# Mutating a minibinder against UPF0340 protein C804_01274

The target is the bacterial UPF0340 protein C804_01274.

Target sequence: MGEFEKEMFEKEIKDAKRVVSEFLAQAKLKKGELVVIGCSTSEIASQQIGSYSNEALGEAVFVAMYEELRRAGLAVATQCCEHLNRALILPEADAARFGYDIVNVVPKPKAGGSFSTAAWKHMEAPVAVEHVQAHAGIDIGDTLIGMHLKPVAVPVRIEHPAIGGAHIVCARTRPKYIGGERAHYNDELE

Starting binder sequence: NEESELFQGLSKLIYSKDKKARKEAAKLFAKAFLATRKQGYKPLTEEQLKKYREKYREIKRKYGQ

Here is the predicted structure of the unmutated complex.
């Protein structure tokens, strides 16, 4: 990523880092847990500036978020666009650790999206998988990450839920309840 | 649309072989994008778009396509 792009998207990079920081403060994540990120770059730059697909914008936002999440000891999977059935990109080591089956596809800007294309470029030994059970997630531009969250998804409300013009949804997960009328529950797992 | 064509066209020039074209295209891209950012990521107005598209055509004429 070049000097021009870093300067051009400095605000969106700052937005992305702030979103991750606020998300981490509430997500109740443990080291090694998986965060899914879905990102529509066109939503960040506004749909009103047309179909300008800026690989550099997607890369800038990806790198900013990935560095912060990896520093926190978390695994990251990125959701591709619907052209790849919203498949996930993550490091092979993490796919193996979680027991996910690898599928054969390489994301490109027009089939996968700019964000997952950046993930493929920057991750160590990246692979694609069809589905994950993520422990938490960040949705940038309404990409429908819920299909990849481990039940049960719980909303995380952050103070500044925006990266550029994109709407931000954050979620953590909690264990399902099991039992009937007489069941007792551990409140620490809520 | 005309705004999308503007940004895509400028992006192509930013990665062109001509150093002067790259520099001028980058400046214009920055101005146009900053304008959308200042407007809350809303589209360029008709007046803004006319101005920026005219400058884009000047760059293309000066340095070719």
């Amino acid at each position: 990523m070049g000097e021009f792009e870093k300067e051009m998207f400095e605000k969106e990079i700052k937005d992305a880092k702030r979103v991750v920081s606020e998300f981490l403060a509430q997500a109740k994540l443990k080291k090694g847990e998986l965060v899914v990120i879905g990102c529509s770059t066109s939503e960040i730059a506004s749909q009103q500036i047309g179909s300008y697909s800026n690989e550099a914008l997607g890369e800038a936002v990806f790198v900013a978020m990935y560095e912060e999440l990896r520093r926190a000891g978390l695994a990251v999977a990125t959701q591709c666009c619907e052209h790849l059935n919203r498949a996930l990109i993550l490091p092979e080591a993490d796919a193996a650790r979680f027991g996910y089956d690898i599928v054969n596809v390489v994301p490109k800007p027009k089939a996968g999206g700019s964000f997952s294309t950046a993930a493929w470029k920057h991750m160590e030994a990246p692979v694609a998988v069809e589905h994950v059970q993520a422990h938490a997630g960040i949705d940038i531009g309404d990409t429908l990450i819920g299909m990849h969250l481990k039940p049960v998804a719980v909303p995380v409300r952050i103070e500044h839920p925006a990266i550029g013009g994109a709407h931000i949804v954050c979620a953590r997960t909690r264990p399902k309840y099991i039992g009937g009328e007489r069941a007792h529950y551990n409140d620490e797992l809520e | 649309n005309e705004e999308s064509e503007l940004f895509q066209g400028l992006s192509k020039l930013i990665y062109s072989k001509d150093k002067k074209a790259r520099k001028e295209a980058a400046k214009l891209f920055a101005k146009a994008f900053l304008a959308t950012r200042k407007q809350g990521y809303k589209p360029l107005t008709e007046e803004q778009l006319k101005k920026y598209r005219e400058k884009y055509r000047e760059i293309k004429r000066k340095y070719g396509q």

All structures and binding outcomes here are computed predictions, not measurements.

## 1. What happens when binder Ser4 becomes Gln?

Predicted affinity is about unchanged. In the first helix, Ser4 only grazes target Gly50, whereas the longer Gln rests against target Gln48. Elsewhere, binder Ser11 and Pro43 lose their packing on target Tyr52 and Gln48, respectively, so gain and loss may cancel. The starting design remains the template, the best design so far, on which each mutant is built.

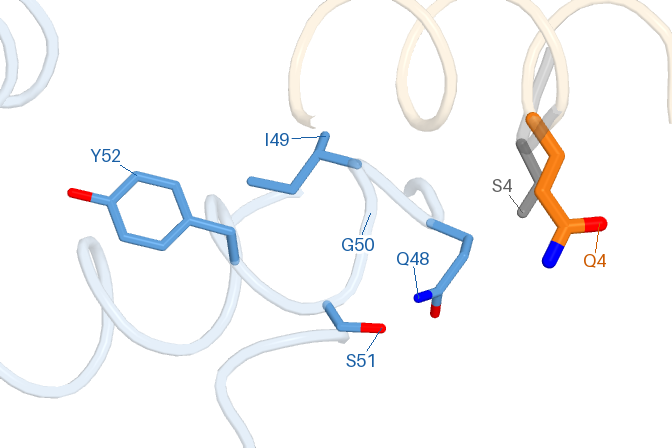
Ser4 to Gln beside target Gln48 to Tyr52, with the old side chain gray, the new one orange and target residues blue. Here and below, any dashes link polar atoms that lie close in one sampled model; the description keeps to bonds found in a majority of the models.

## 2. What about Ser4 to Ala, Gln8 to Asp and Ile14 to Val together?

Predicted affinity rises sharply. All three lie in the first helix. Ala4 forms a backbone-to-backbone hydrogen bond with target Gln48. Where Gln8 hydrogen-bonded to target Ser51, Asp8 packs on Gly50 and bonds to the backbone of Ser51 and Tyr52. Val14, like Ile, packs on target Phe4. Binder Glu3 also gains a hydrogen bond to target Ser46, and Ala30 meets target Met8.

A short carboxylate is well suited to accepting backbone hydrogen bonds, but no mutation can be credited alone. This mutant becomes the template.

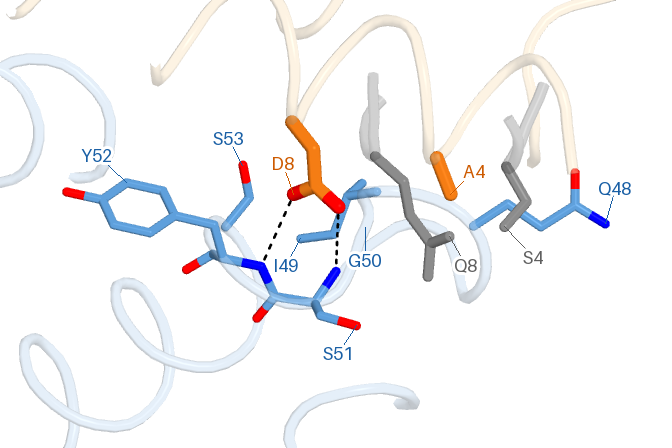
Gln8 to Asp and Ser4 to Ala, with target residues Gln48 through Ser53.

## 3. How does the binder respond to Phe7 to Asn?

This mutant underperforms the template in silico by a wide margin. Phe7, in the first helix, packs on target Ile49; Asn finds no lasting partner. The binder shifts, and Glu3, Ala4 and Asp8 lose contacts with the target. A small polar amide probably cannot replace the ring as a hydrophobic anchor, so Phe7 stays.

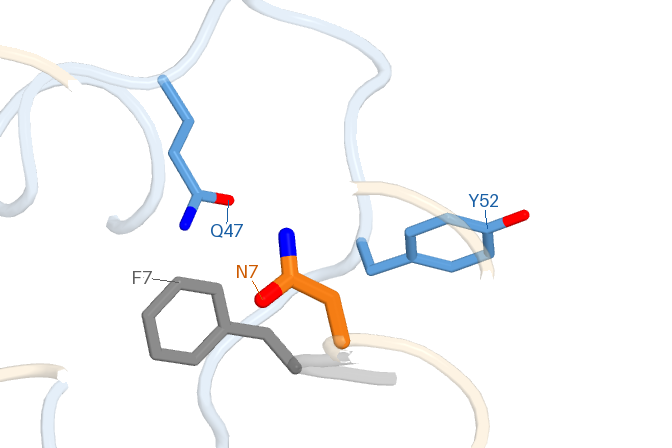
Phe7 to Asn, with the old binder laid onto the new pose, and target Gln47 and Tyr52.

## 4. What does reversing a charge, Glu3 to Arg, do?

Predicted affinity falls. Near the start of the first helix, Arg still packs on target Gln48 but lacks Glu's hydrogen bond to Ser46. Binder Tyr41 also loses its bond to target Lys11 and its packing on Ala45. New contacts form elsewhere, including with target Gln48, but apparently do not compensate. Glu3 is kept.

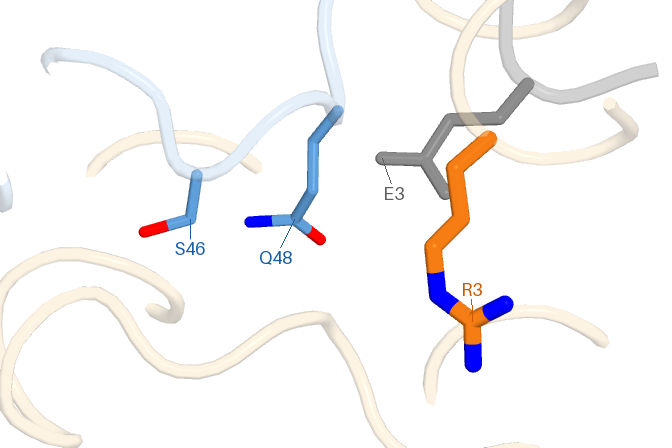
Glu3 to Arg, with target Ser46 and Gln48.

## 5. What follows from Asn1 to Gly?

Predicted affinity holds about level. Asn1, at the binder's tip, merely brushes target Gln48, and Gly makes no stable contact. There seems to be little to lose here, and the template is unchanged.

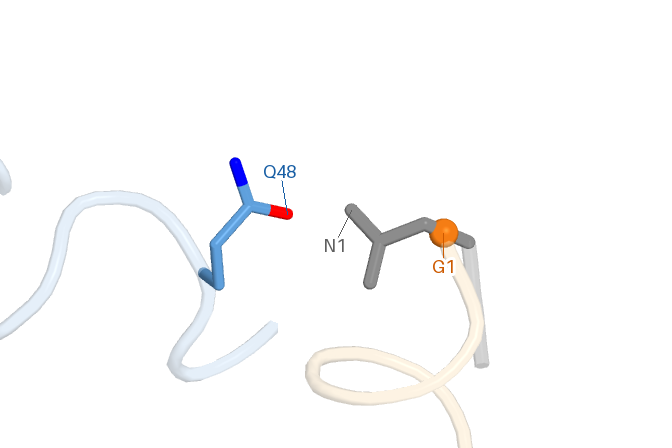
Asn1 to Gly, with target Gln48.

## 6. How do Asn1 to Asp, Phe33 to Tyr and Tyr41 to His fare?

Predicted affinity is far lower, and the complex cannot be modelled reliably. In the template, Phe33 of the second helix lies against target Met8, Phe9, Glu12, Ala45 and Ile49. Tyr41, in the following loop, hydrogen-bonds to target Lys11 and Glu12 and packs on Glu12, Ala45, Gly164 and Gly165.

An added hydroxyl may fit poorly in Phe33's largely hydrophobic site, and His has less reach than Tyr. Either could matter, as could the new charge at the tip. None is adopted.

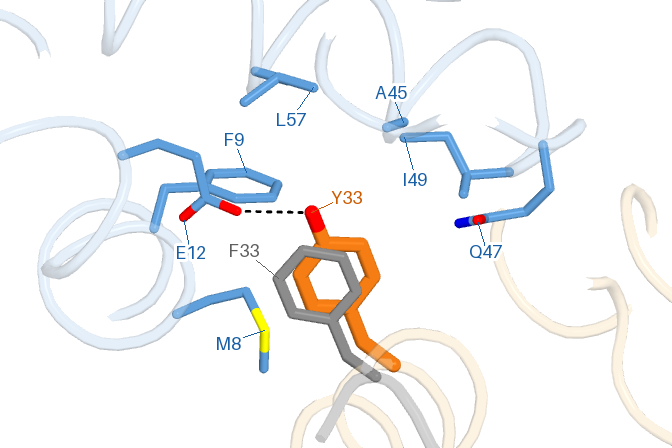
Phe33 to Tyr, with target Met8, Phe9, Glu12, Ala45 and Ile49 among the residues drawn.

## 7. What comes of Glu3 to Thr, Ala4 to Ser and Tyr15 to Lys?

Predicted affinity drops steeply. These first-helix positions all change partners. Thr3 packs on target Gln47 instead of contacting Ser46 and Gln48. Ser4 bonds to the backbone of target Gly50 instead of Gln48. Tyr15 packed on and hydrogen-bonded to target Glu5, but Lys does both with target Tyr52.

Evidently a new hydrogen bond need not be worth the one it replaces, though the blame cannot be apportioned. The template stands.

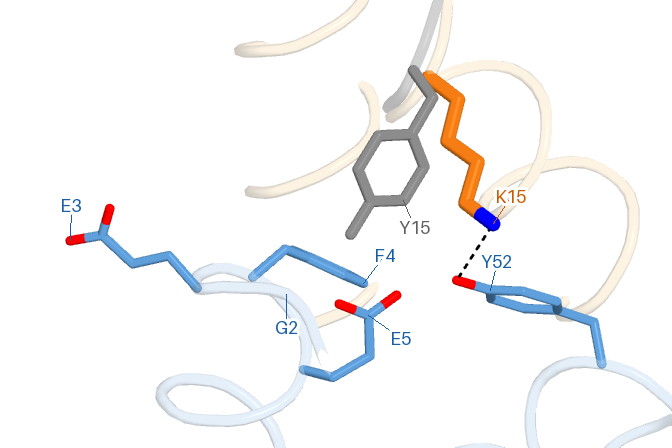
Tyr15 to Lys, with target Phe4, Glu5 and Tyr52 among the residues drawn.

## 8. Where do Glu3 to Asp, Phe29 to Leu and Phe33 to Ile lead?

The mutant greatly underperforms in silico. Asp3 hydrogen-bonds to target Gln48 rather than Ser46. In the second helix, Leu29 preserves Phe's packing on target Phe4 and Met8, but Ile33 retains only Met8 from the broad patch that Phe covered. Binder Ala4 also loses its backbone bond.

The shrunken contact at position 33 is a plausible cause, since a branched chain cannot spread like a flat ring, but it is not tested alone. The mutant is set aside.

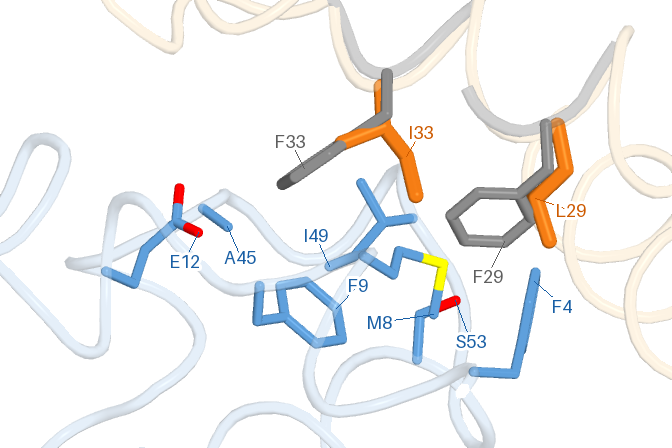
Phe33 to Ile and Phe29 to Leu, with target Phe4, Met8, Phe9, Glu12 and Ile49 among the residues drawn.

## 9. What is the effect of Phe29 to Tyr, Tyr41 to Arg and Pro43 to Asp?

Predicted affinity falls a long way, and the binder changes position. Tyr29 leaves target Phe4, packs on Met8 and Tyr52, and hydrogen-bonds to Ser53. In the binder's loop, Arg41 keeps none of Tyr's contacts, and Asp43 loses Pro's packing on target Gln48.

Replacing a ring and a rigid proline with charged residues may release the loop, although Tyr29 could also drive the shift. Nothing carries forward.

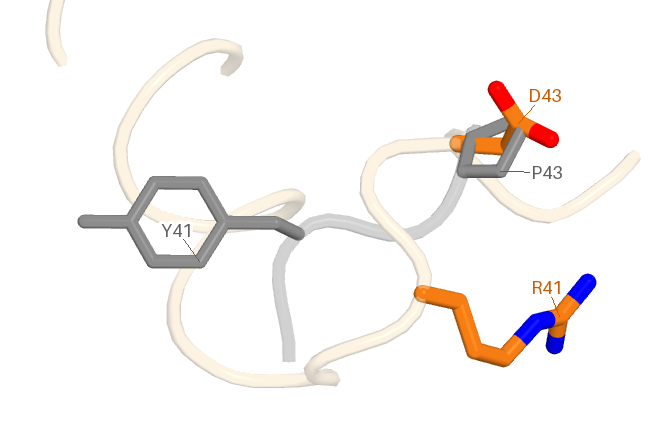
Tyr41 to Arg and Pro43 to Asp, with the old binder laid onto the new pose and no target residue near enough to draw.

## 10. And Arg37 to Lys, Lys42 to Gln and Pro43 to Ile?

Predicted affinity is lower. On the second helix, Lys37 preserves Arg's salt bridge with target Glu12 and hydrogen bond to the Met8 backbone, but not its packing on Lys11. In the loop, Gln42 loses a faint contact with target Ser46, and Ile43 loses Gln48.

The binder moves, and its Glu3 and Ala4 come away from target Gln48. Keeping the charge pair is apparently not enough to hold the pose. The template is retained.

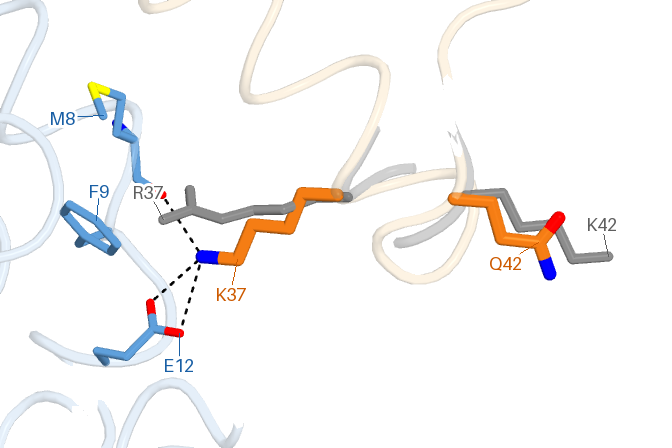
Arg37 to Lys and Lys42 to Gln, with the old binder laid onto the new pose, and target Met8, Phe9 and Glu12.

## 11. What do Asp8 to Leu, Val14 to Trp and Tyr41 to Arg produce?

Predicted affinity is much lower, with no trustworthy pose. Leu8 has no side-chain acceptor for the backbone of target Ser51 and Tyr52. Trp14 brings far more bulk to where Val met target Phe4, and Arg41 removes the loop's aromatic ring. Any of these could be responsible, and all are discarded.

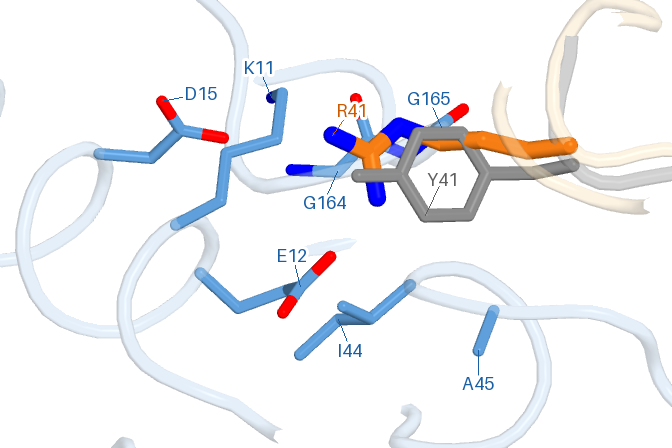
Tyr41 to Arg, with the mutant laid onto the template's pose, and target Lys11, Glu12, Ala45, Gly164 and Gly165 among the residues drawn.

## 12. What does Tyr15 to Ser do by itself?

It underperforms the template in silico. Tyr15 packs on and hydrogen-bonds to target Glu5, whereas Ser has no persistent contact. Both carry a hydroxyl, so the ring probably supplies the necessary reach and packing surface. Tyr15 stays.

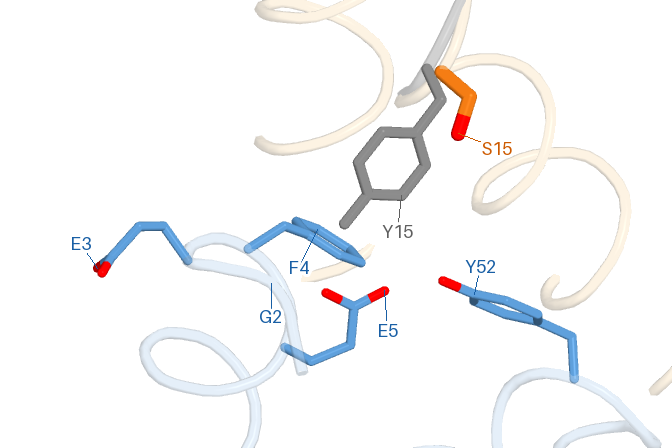
Tyr15 to Ser, with target Phe4, Glu5 and Tyr52 among the residues drawn.

## 13. How about Glu3 to Leu, Phe29 to Gln and Tyr41 to Leu?

Predicted affinity plunges, and no dependable pose emerges. The Leu side chains cannot make the hydrogen bonds of Glu3 to target Ser46, or of Tyr41 to target Lys11 and Glu12. Gln29 puts a polar amide where Phe met the hydrophobic target residues Phe4 and Met8. These possible mismatches cannot be separated, and the template is kept.

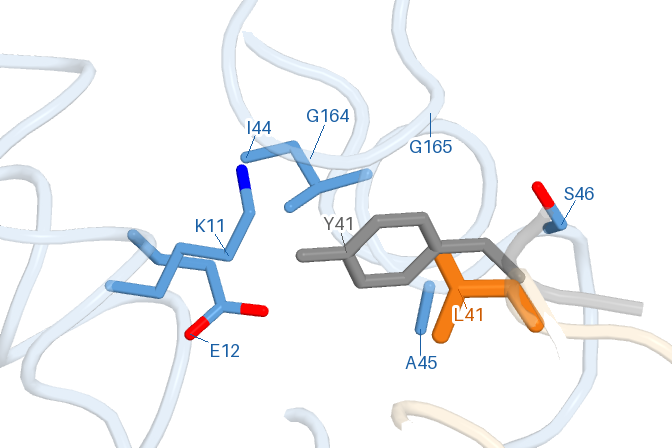
Tyr41 to Leu, with target Lys11, Glu12, Ala45, Gly164 and Gly165 among the residues drawn.

## 14. What happens with Phe29 to Met alone?

Predicted affinity rises. Met packs on target Phe4 and Met8, just as Phe did. Binder Tyr15 gains a hydrogen bond to target Tyr52, and Pro43 packs on target Ser46. Meanwhile, Glu3 loses its bond to target Ser46, Tyr15 its packing on Glu5, and Ala30 its contact with Met8.

A flexible, unbranched hydrophobic chain may settle more easily here, but the contacts do not clearly explain the gain. This mutant becomes the template.

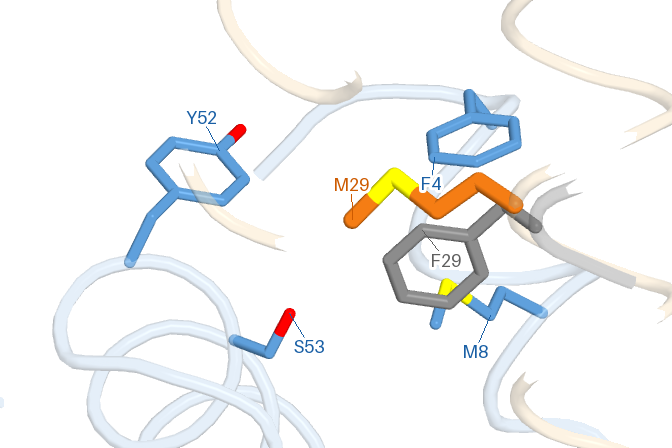
Phe29 to Met, with target Phe4, Met8, Tyr52 and Ser53.

## 15. What results from Asn1 to Ser, Glu3 to Thr and Ser11 to Gly?

Predicted affinity is far lower. In the current template, Asn1 packs on and hydrogen-bonds to target Gln48, which Ser hardly reaches. Thr3 still packs on Gln48, but Gly11 nearly loses Ser's contact with target Tyr52. Binder Ala4's backbone bond and Pro43's packing on target Ser46 also disappear.

Gly may additionally loosen the first helix, though its effect is not isolated. The template stays as it is.

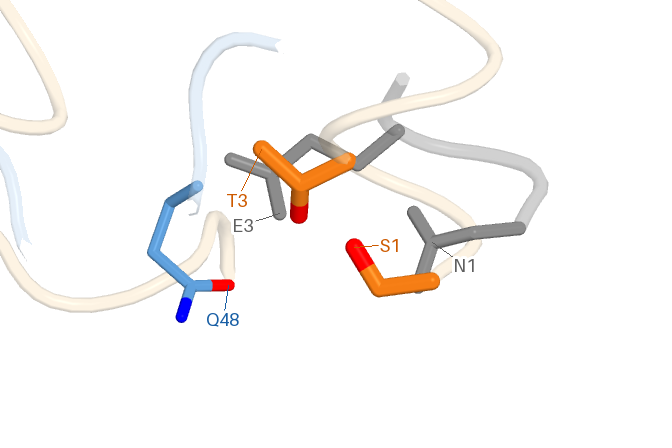
Glu3 to Thr and Asn1 to Ser, with target Gln48.

## 16. What does Ala30 to Lys bring?

The mutant outperforms the template in silico. Ala30, in the second helix, has no steady partner in this template. Lys packs on target Phe4 and Met8 and forms a salt bridge with target Glu7. Its hydrocarbon stem and charged tip seem to suit a hydrophobic patch bordered by an acid. Lys30 is kept.

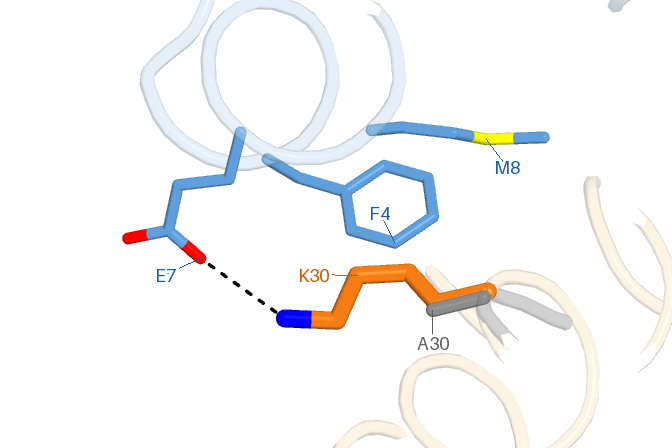
Ala30 to Lys, with target Phe4, Glu7 and Met8.

## What does this target want from a binder?

The best design overall carries Ser4 to Ala, Gln8 to Asp, Ile14 to Val, Phe29 to Met and Ala30 to Lys. Its interface is confidently modelled, and its predicted affinity is far higher than the starting design's.

Final binder sequence: NEEAELFDGLSKLVYSKDKKARKEAAKLMKKAFLATRKQGYKPLTEEQLKKYREKYREIKRKYGQ

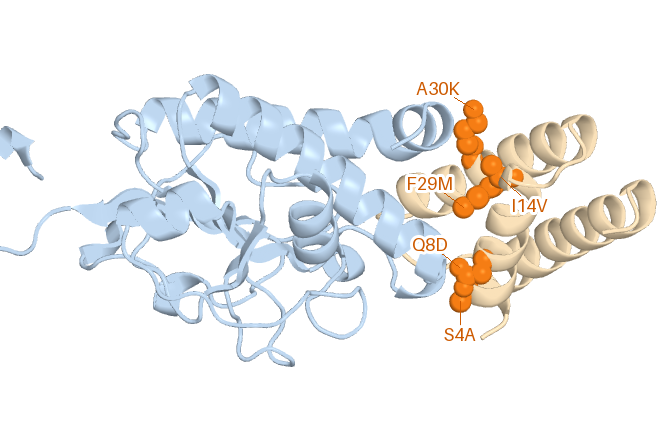
The whole final complex, with the target pale blue, the binder pale orange and side chains that differ from the start as orange spheres.

The predictions favor hydrophobic cover for target Phe4, Met8, Phe9 and Ile49, supplied by binder Phe7, Val14, Ala26, Met29 and Phe33. Around that patch they favor long side chains with polar ends: binder Lys30 for target Glu7, Arg37 and Tyr41 for target Glu12, and Tyr15 for target Glu5 and Tyr52. Along the target stretch from Gln48 to Tyr52, they favor small Ala4 together with Asp8, both bonding to backbone, supported by packing from Glu3, Ser11 and Pro43.

Single mutations argue against small polar replacements for binder Phe7 or Tyr15, and against Arg at position 3. Replacing Phe33, Tyr41 or Pro43 also looks risky: predicted affinity falls in every such mutant, although each carries other mutations too.